# Editing a minibinder against a Solimonas fluminis protein

The target is the replication-associated protein ORF2/G2P domain-containing protein from Solimonas fluminis.

Target sequence, possibly a single domain: MLRAWVDFLVDTDLPIFATLTFRRPVTQRTALRSFREMIDFTNRKLYGTRCWKKPNLLLRWAVVVERGVEGLLHVHALLDAPERDLVLATRHLERVWRKYQGIAQIGPVRSSERCVRYLCKTLPQDGQVELSRNLKKFPK

Starting binder: MSELAKIEKKVEKAADRVSTYITAGAPGKKKKVKREVRKVLKIIRSKRKKSKSSSARRALRRLRFMILSQAFKNGIDIDDDDDDDDDDDDD

Structure prediction before any mutation:
Amino acid sequence: MLRAWVDFLVDTDLPIFATLTFRRPVTQRTALRSFREMIDFTNRKLYGTRCWKKPNLLLRWAVVVERGVEGLLHVHALLDAPERDLVLATRHLERVWRKYQGIAQIGPVRSSERCVRYLCKTLPQDGQVELSRNLKKFPK
Amino acid sequence: MSELAKIEKKVEKAADRVSTYITAGAPGKKKKVKREVRKVLKIIRSKRKKSKSSSARRALRRLRFMILSQAFKNGIDIDDDDDDDDDDDDD
């Protein structure tokens, strides 16, 4: 279970790592919705309001919501964009999150294994990974 | 020493130079910093074309992203990245 998630995400090799926080208490549903809204905004900035017509260009992502030390939710994500758009995508992601939600630390993955293990650290308890539709299905 | 470790060292060197030139604040030095970054990117591109390992090519993609991200944070825009590389077909 956990090993399969780690192996899958490492093999997928998503090059952007994000740690996103909230300045206020939110539910897990709201945290995931806020994350998806950030993704939607970024896709539209990169590819226009008709970005759904170019599904292979849309951001790919895996996200986990976890409870931080002070009880506020944190969002950790691995993301991918077309190579030419990686820097611009990171900037749009940071800008949107910082405007509405809280701290955004978004940048290149230095070690895929370390980032994946960090993202998956709460899964044995009661965590879950949500994947964008344009990632391959989780093999179990 | 692996191929990846050598490239990572060159990336660190380029990142240090970018930081140094930004700290100095001289406008004319932005062109020099751009030139140094493009040299490193050219090396990465060449090694990606020659590499037969998919994991090495993916790591080089990540290193390219790291360099571009560092340059951007220091106000150095390497938008069109190279003279002979055309990436505007998707627009």

Every structure and binding outcome described here is a computed prediction, not a measurement.

## The middle of binder helix 3

Q: Is the mutant with Phe65→Val and Leu68→Tyr a poorer binder than the starting design, our reference?

A: Yes, it is predicted to be far poorer. Binder Phe65 nestles among target Pro15, Ile16, Leu86, Val87 and Pro108, while binder Leu68 only grazes that valine. The mutant has no reliable placement on the target. Val65 may be too small for this hydrophobic patch, but either edit could be responsible.

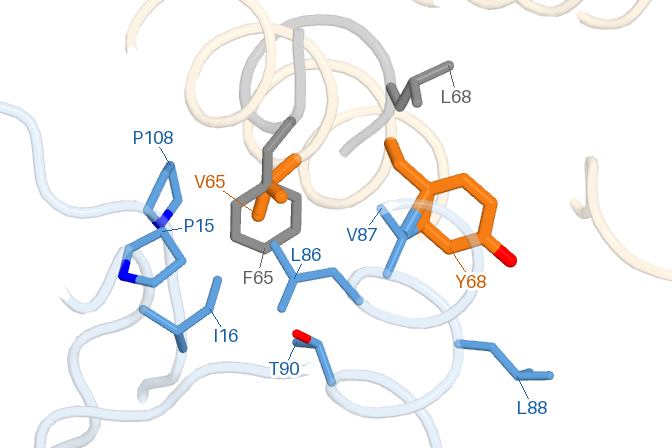
Phe65→Val and Leu68→Tyr near target Pro15, Leu86 and Val87, with old side chains gray, new ones orange and target residues blue. Here and below, any dashes link polar atoms that lie close in one sampled model; the discussion ignores those that don't recur across predictions.

Q: How would binding shift if the binder took on Arg61→Asp and Phe65→Trp?

A: It would likely weaken greatly. Binder Arg61 forms a salt bridge with target Asp80 and rests against target Glu83, so an aspartate might be repelled. Tryptophan may also crowd the hydrophobic patch. Without a trustworthy bound structure, both explanations are tentative.

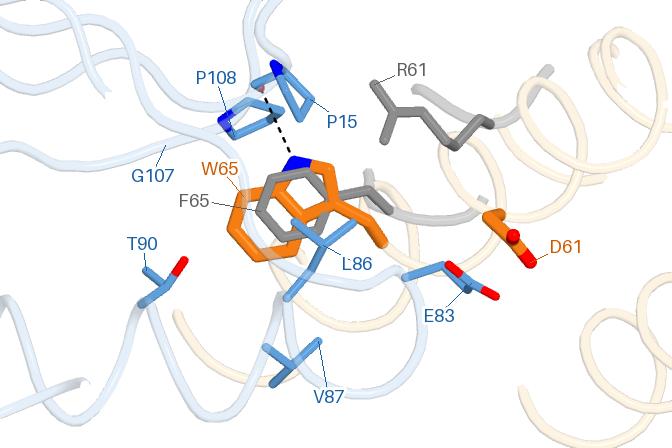
Arg61→Asp and Phe65→Trp near target Pro15, Glu83 and Val87.

Q: Do Phe65→Leu and Asp90→Tyr help or harm binding?

A: They harm it severely in the prediction, leaving the binder's placement uncertain. Binder Asp90 lies in a loop with no lasting target contact, so suspicion falls on Leu65, which is hydrophobic but lacks the flat ring.

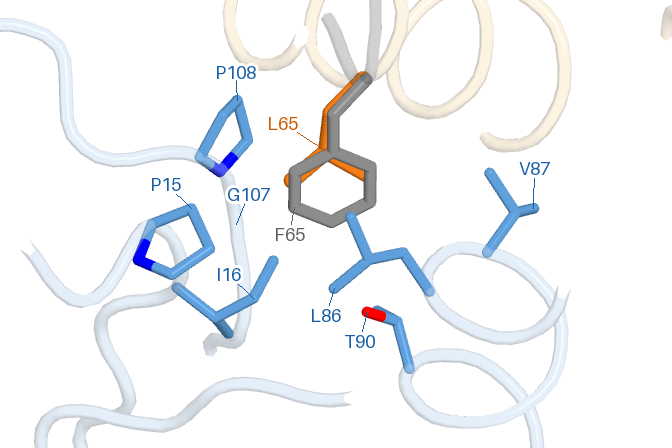
Phe65→Leu near target Pro15, Ile16, Leu86 and Pro108.

Q: Does the mutant with Arg62→Val and Leu68→Tyr bind less well than the reference?

A: Yes, predicted binding is much weaker. Binder Arg62 pairs with target Asp13 and touches target Val109, and valine cannot supply that charge pairing. However, no dependable complex emerges, and the bulkier Tyr68 could also contribute.

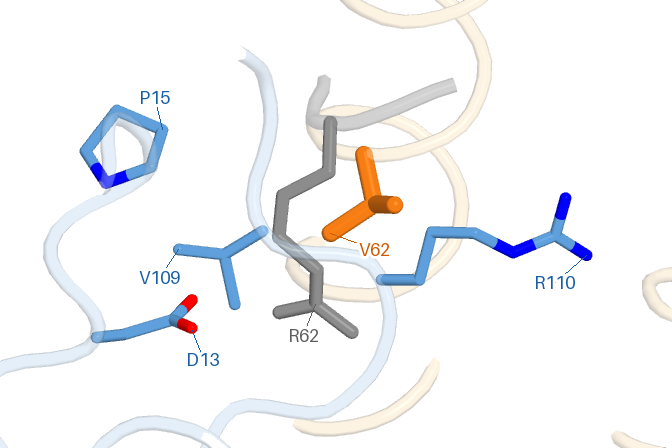
Arg62→Val near target Asp13, Pro15, Val109 and Arg110.

## Around target Glu83 and Pro108

Q: What would Arg64→Lys do to binding?

A: Probably very little. Binder Arg64, on helix 3, lies against target Glu83 and forms a salt bridge with it. Lysine gives up the close packing but keeps the bridge, suggesting that charge is the useful feature. The reference retains arginine.

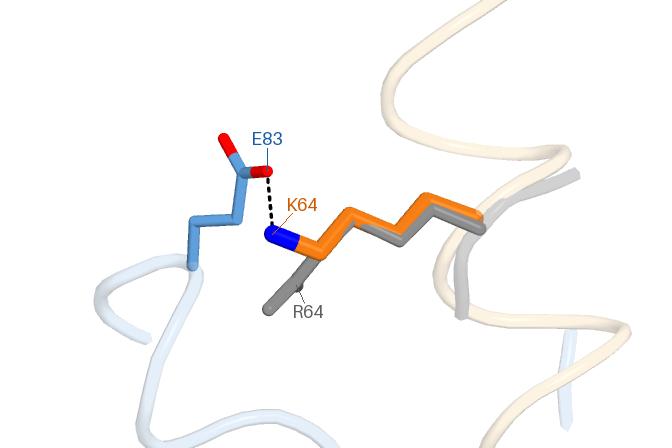
Arg64→Lys beside target Glu83.

Q: Are Met66→Ser and Asp87→Lys a help or a hindrance?

A: Neither, by prediction, and they are not kept. Binder Met66, on helix 3, touches target Pro108 and Arg110, whereas serine reaches only the proline, so the long side chain seems dispensable. Binder position 87, on helix 4, has no stable target partner with either charge.

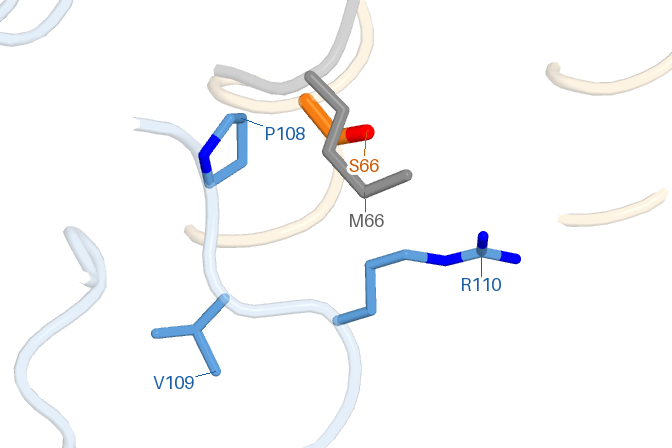
Met66→Ser near target Pro108, Val109 and Arg110.

Q: Is the mutant carrying Arg62→Lys and Phe65→Thr a weaker binder?

A: Yes, it is computed to be far weaker, with no credible bound arrangement. Lysine preserves the charge that binder Arg62 offers target Asp13. Small, polar threonine in place of the ring on the hydrophobic patch is the likelier cause, although the pair cannot establish that.

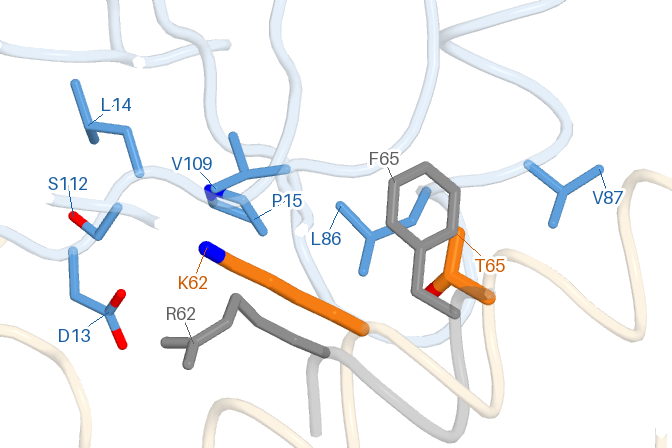
Arg62→Lys and Phe65→Thr, laid onto the reference pose, near target Asp13, Pro15 and Leu86.

Q: How would binding respond to Ser69→Ile and Asp87→Tyr?

A: It would probably hold steady. On binder helix 3, Ser69 touches target Pro108, and isoleucine extends that contact to target Val87 and Thr90. Binder position 87 still finds no steady partner. The contacts do not explain why the extra packing brings no gain, and the reference stands.

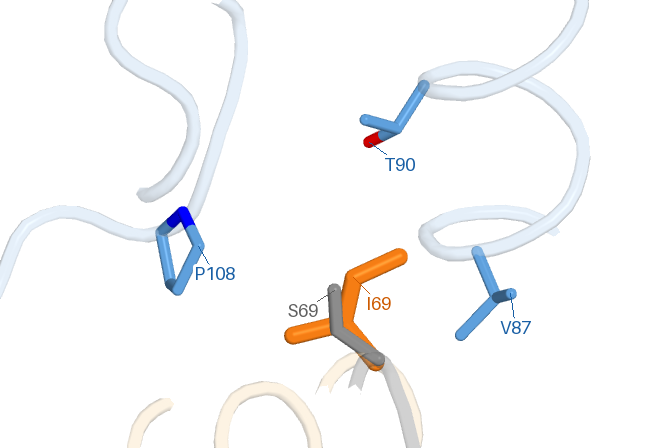
Ser69→Ile near target Val87, Thr90 and Pro108.

Q: Plainly put, does Arg64→Gln help or harm?

A: It harms predicted binding. The salt bridge to target Glu83 becomes a hydrogen bond, and binder Arg61 and Arg62 lose their packing against target Glu83 and Val109, respectively. Since lysine is tolerated, the missing positive charge is a plausible cause.

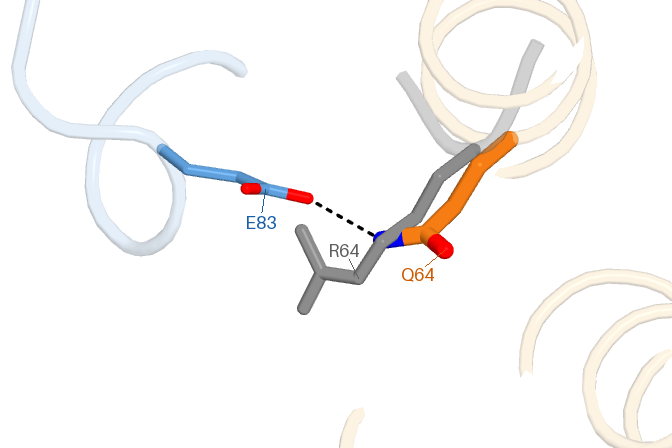
Arg64→Gln beside target Glu83.

Q: Does Phe65→Ile alone make a poorer binder?

A: Yes, the modelled binding is weaker. The ring's contacts with the target's hydrophobic patch give way to an unresolved interface. This single edit suggests that hydrophobicity is not enough, and that branched isoleucine lacks the required shape or reach.

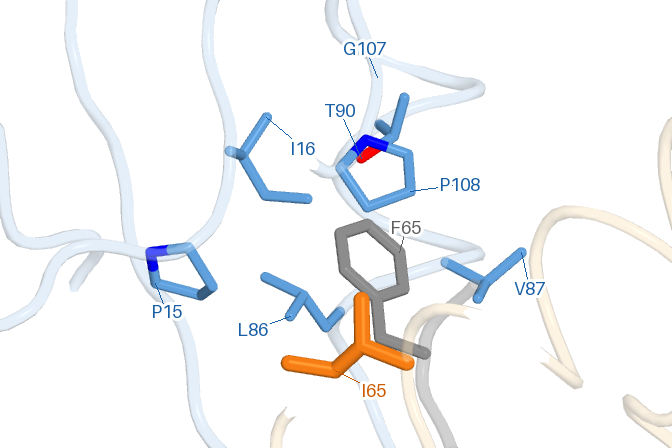
Phe65→Ile near target Pro15, Ile16, Val87 and Pro108.

## Around target Val87 and Arg91

Q: Which way would binding move with Phe72→Leu?

A: Probably neither way. Binder Phe72, further along helix 3, leans on target Val87 and Arg91, while leucine keeps only the arginine contact. A ring appears unnecessary here, but the edit is not adopted.

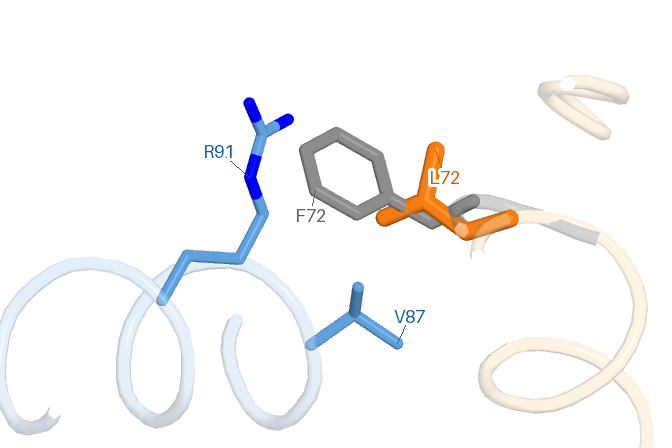
Phe72→Leu beside target Val87 and Arg91.

Q: Does Phe72→Asp help or harm?

A: It is predicted to help, and this mutant becomes the reference. Aspartate still touches target Val87 and turns the contact with target Arg91 into a salt bridge. Complementing that charge appears more useful than offering either phenylalanine or leucine.

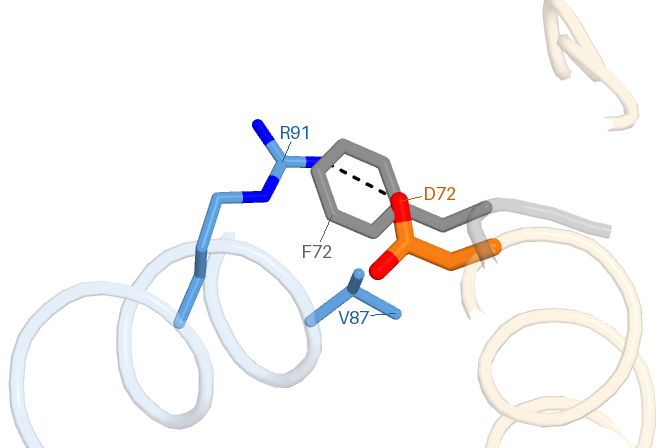
Phe72→Asp beside target Val87 and Arg91.

## Along binder helix 3

Q: Is a mutant adding Phe65→Pro and Leu68→Lys poorer than the Asp72 reference?

A: Yes, it is expected to bind far more weakly and cannot be placed with confidence. Proline removes the ring from the hydrophobic patch, while lysine puts a charge where binder Leu68 skims target Val87. Either could be costly.

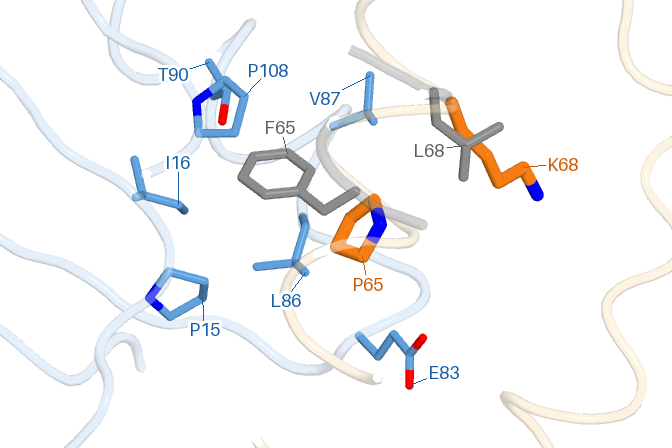
Phe65→Pro and Leu68→Lys, laid onto the reference pose, near target Pro15, Glu83 and Val87.

Q: How would binding change with Phe65→Pro by itself?

A: It would likely fall sharply, again without a settled complex, so proline alone is sufficient for a large loss. Besides removing the ring, it lacks the backbone hydrogen that helical bonding needs and may distort helix 3.

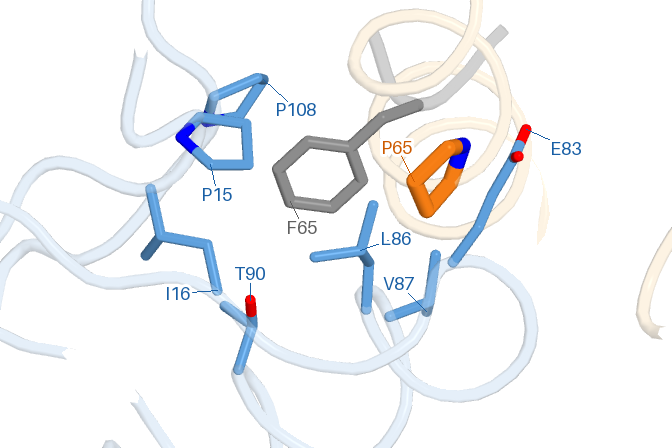
Phe65→Pro, laid onto the reference pose, near target Pro15, Leu86 and Pro108.

Q: Do Ser54→Lys and Met66→Leu work for or against binding?

A: Strongly for it, in the prediction, and both join Asp72 in the reference. Binder position 54 has no persistent target contact before or after. Leu66 keeps methionine's contact with target Pro108 but releases target Arg110. Meanwhile, on binder helix 1, Glu12 gains packing and a salt bridge with that arginine, and Glu8 gains a hydrogen bond to the backbone of target Ser112. Leucine may make room for this arrangement, but neither edit is tested alone, so the credit belongs to the pair.

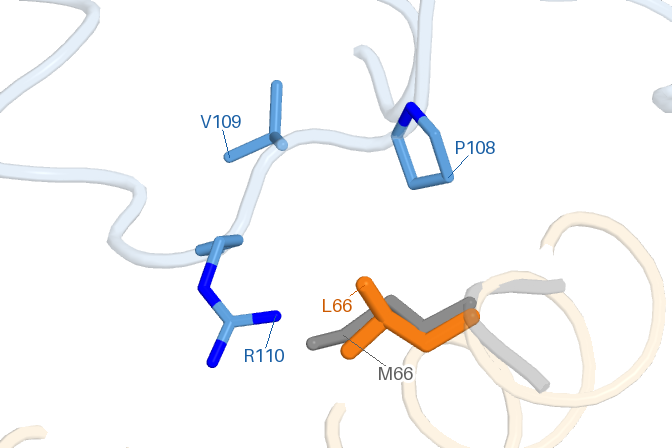
Met66→Leu near target Pro108, Val109 and Arg110.

## Binder helix 1

Q: Does the Glu12→Gln mutant bind less well than this updated reference?

A: Yes, far less well by prediction. Binder Glu12 bridges to target Arg110 and Arg114, whereas the similarly sized but neutral glutamine holds no steady contact. The binder also loses the links from Glu8 to target Ser112, Asp16 to target Arg110 and Arg58 to target Val10. New contacts from binder Lys54 to target Asp11 and binder Leu66 to target Arg110 do not compensate. The negative charge seems to hold helix 1 in place.

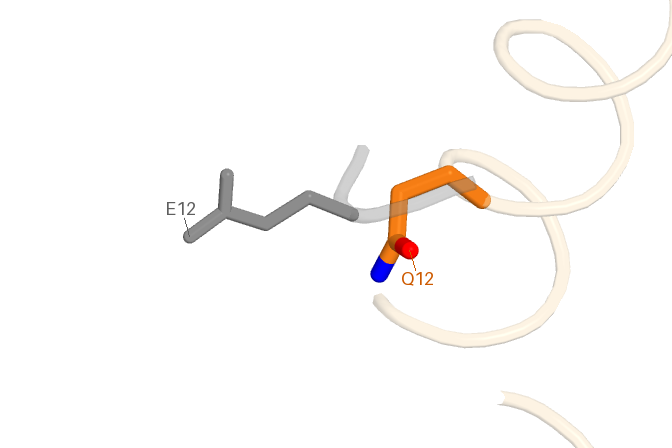
Glu12→Gln, with the old binder laid onto the new pose and no target residue near enough to draw.

Q: What would happen to binding with Asp16→Arg?

A: It would likely weaken. Binder Asp16 forms a salt bridge with target Arg110, while the replacement finds no lasting partner. Binder Glu12 also lets go of that arginine, and binder Glu8 loses its bond to target Ser112. Like charges may be pushing the two surfaces apart.

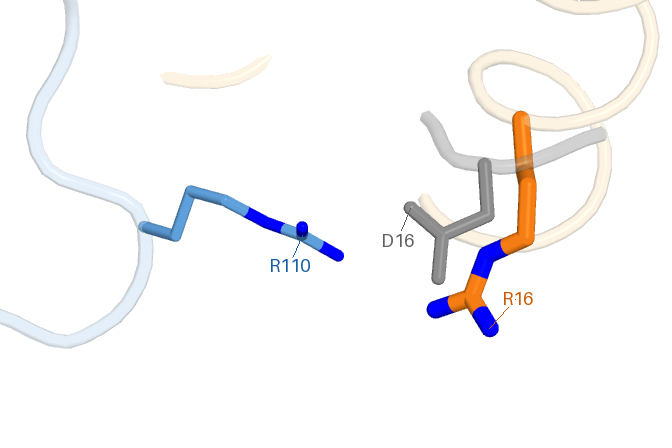
Asp16→Arg beside target Arg110.

## The target's acidic side chains

Q: Do Arg58→Gln and Arg64→Ile together help or harm?

A: They are predicted to harm binding. On binder helix 3, Gln58 keeps a hydrogen bond to the backbone of target Asp11 and still touches target Asp13. It loses the salt bridge to Asp13, the packing against Asp11 and the backbone bond to target Val10. Binder Ile64 touches target Glu83 without arginine's salt bridge or hydrogen bond, and binder Arg61 no longer rests there. Fresh links from binder Arg45 to target Glu83 and binder Glu8 to target Ser111 do not offset the losses.

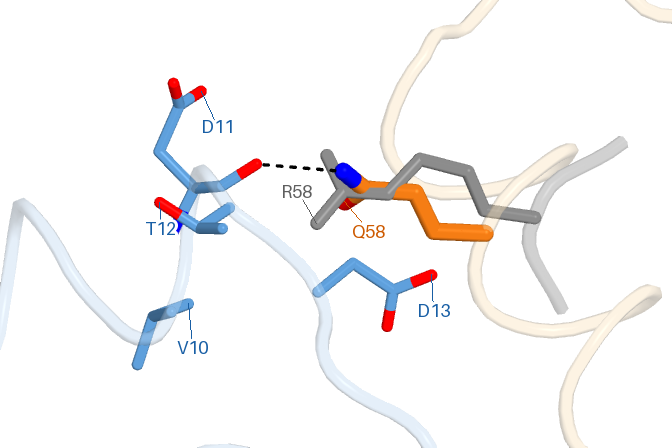
Arg58→Gln in the double mutant, near target Val10, Asp11, Thr12 and Asp13.

Q: Is the mutant with only Arg58→Gln a poorer binder?

A: No, it is predicted to be about equivalent, and the reference stays. Gln58 makes the same contacts as in the double mutant. Binder Glu8 gains contact with target Ser111 and binder Lys54 pairs with target Asp11, while binder Glu12 loses its bridge to target Arg110. The comparison points to Arg64→Ile as the costly edit in that pair, consistent with a need for positive charge there.

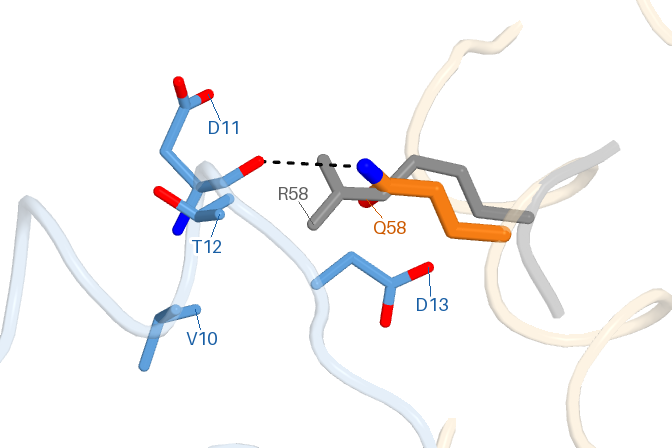
Arg58→Gln alone, near target Val10, Asp11, Thr12 and Asp13.

## The whole interface

The best design carries Ser54→Lys, Met66→Leu and Phe72→Asp. Its interface is confidently modelled, and it is predicted to bind far better than the starting design.

Final binder: MSELAKIEKKVEKAADRVSTYITAGAPGKKKKVKREVRKVLKIIRSKRKKSKSKSARRALRRLRFLILSQADKNGIDIDDDDDDDDDDDDD

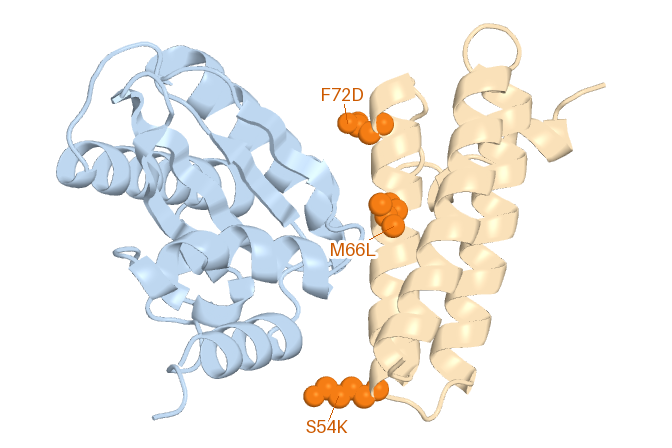
The final complex, with the target pale blue, the binder pale orange and side chains that differ from the start as orange spheres.

The predictions favor a hydrophobic center surrounded by complementary charges. At the center is binder Phe65, against target Pro15, Ile16, Leu86, Val87 and Pro108. Binder arginines 48, 58, 61, 62 and 64 meet the target's acidic Asp13, Asp80 and Glu83, with lysine acceptable at 64 and glutamine at 58. Acidic side chains suit the target's arginines: binder Asp72 for Arg91, Glu12 for Arg110 and Arg114, and Asp16 for Arg110. Binder Leu66 is favored together with Lys54, while a larger hydrophobic side chain at 69 shows no benefit.

The predictions argue against replacing binder Phe65, even with another hydrophobic residue, neutralizing binder positions 12 or 64, or reversing the charge at 16. Keeping binder positions 61 and 62 positive also looks prudent, although that evidence comes only from paired edits.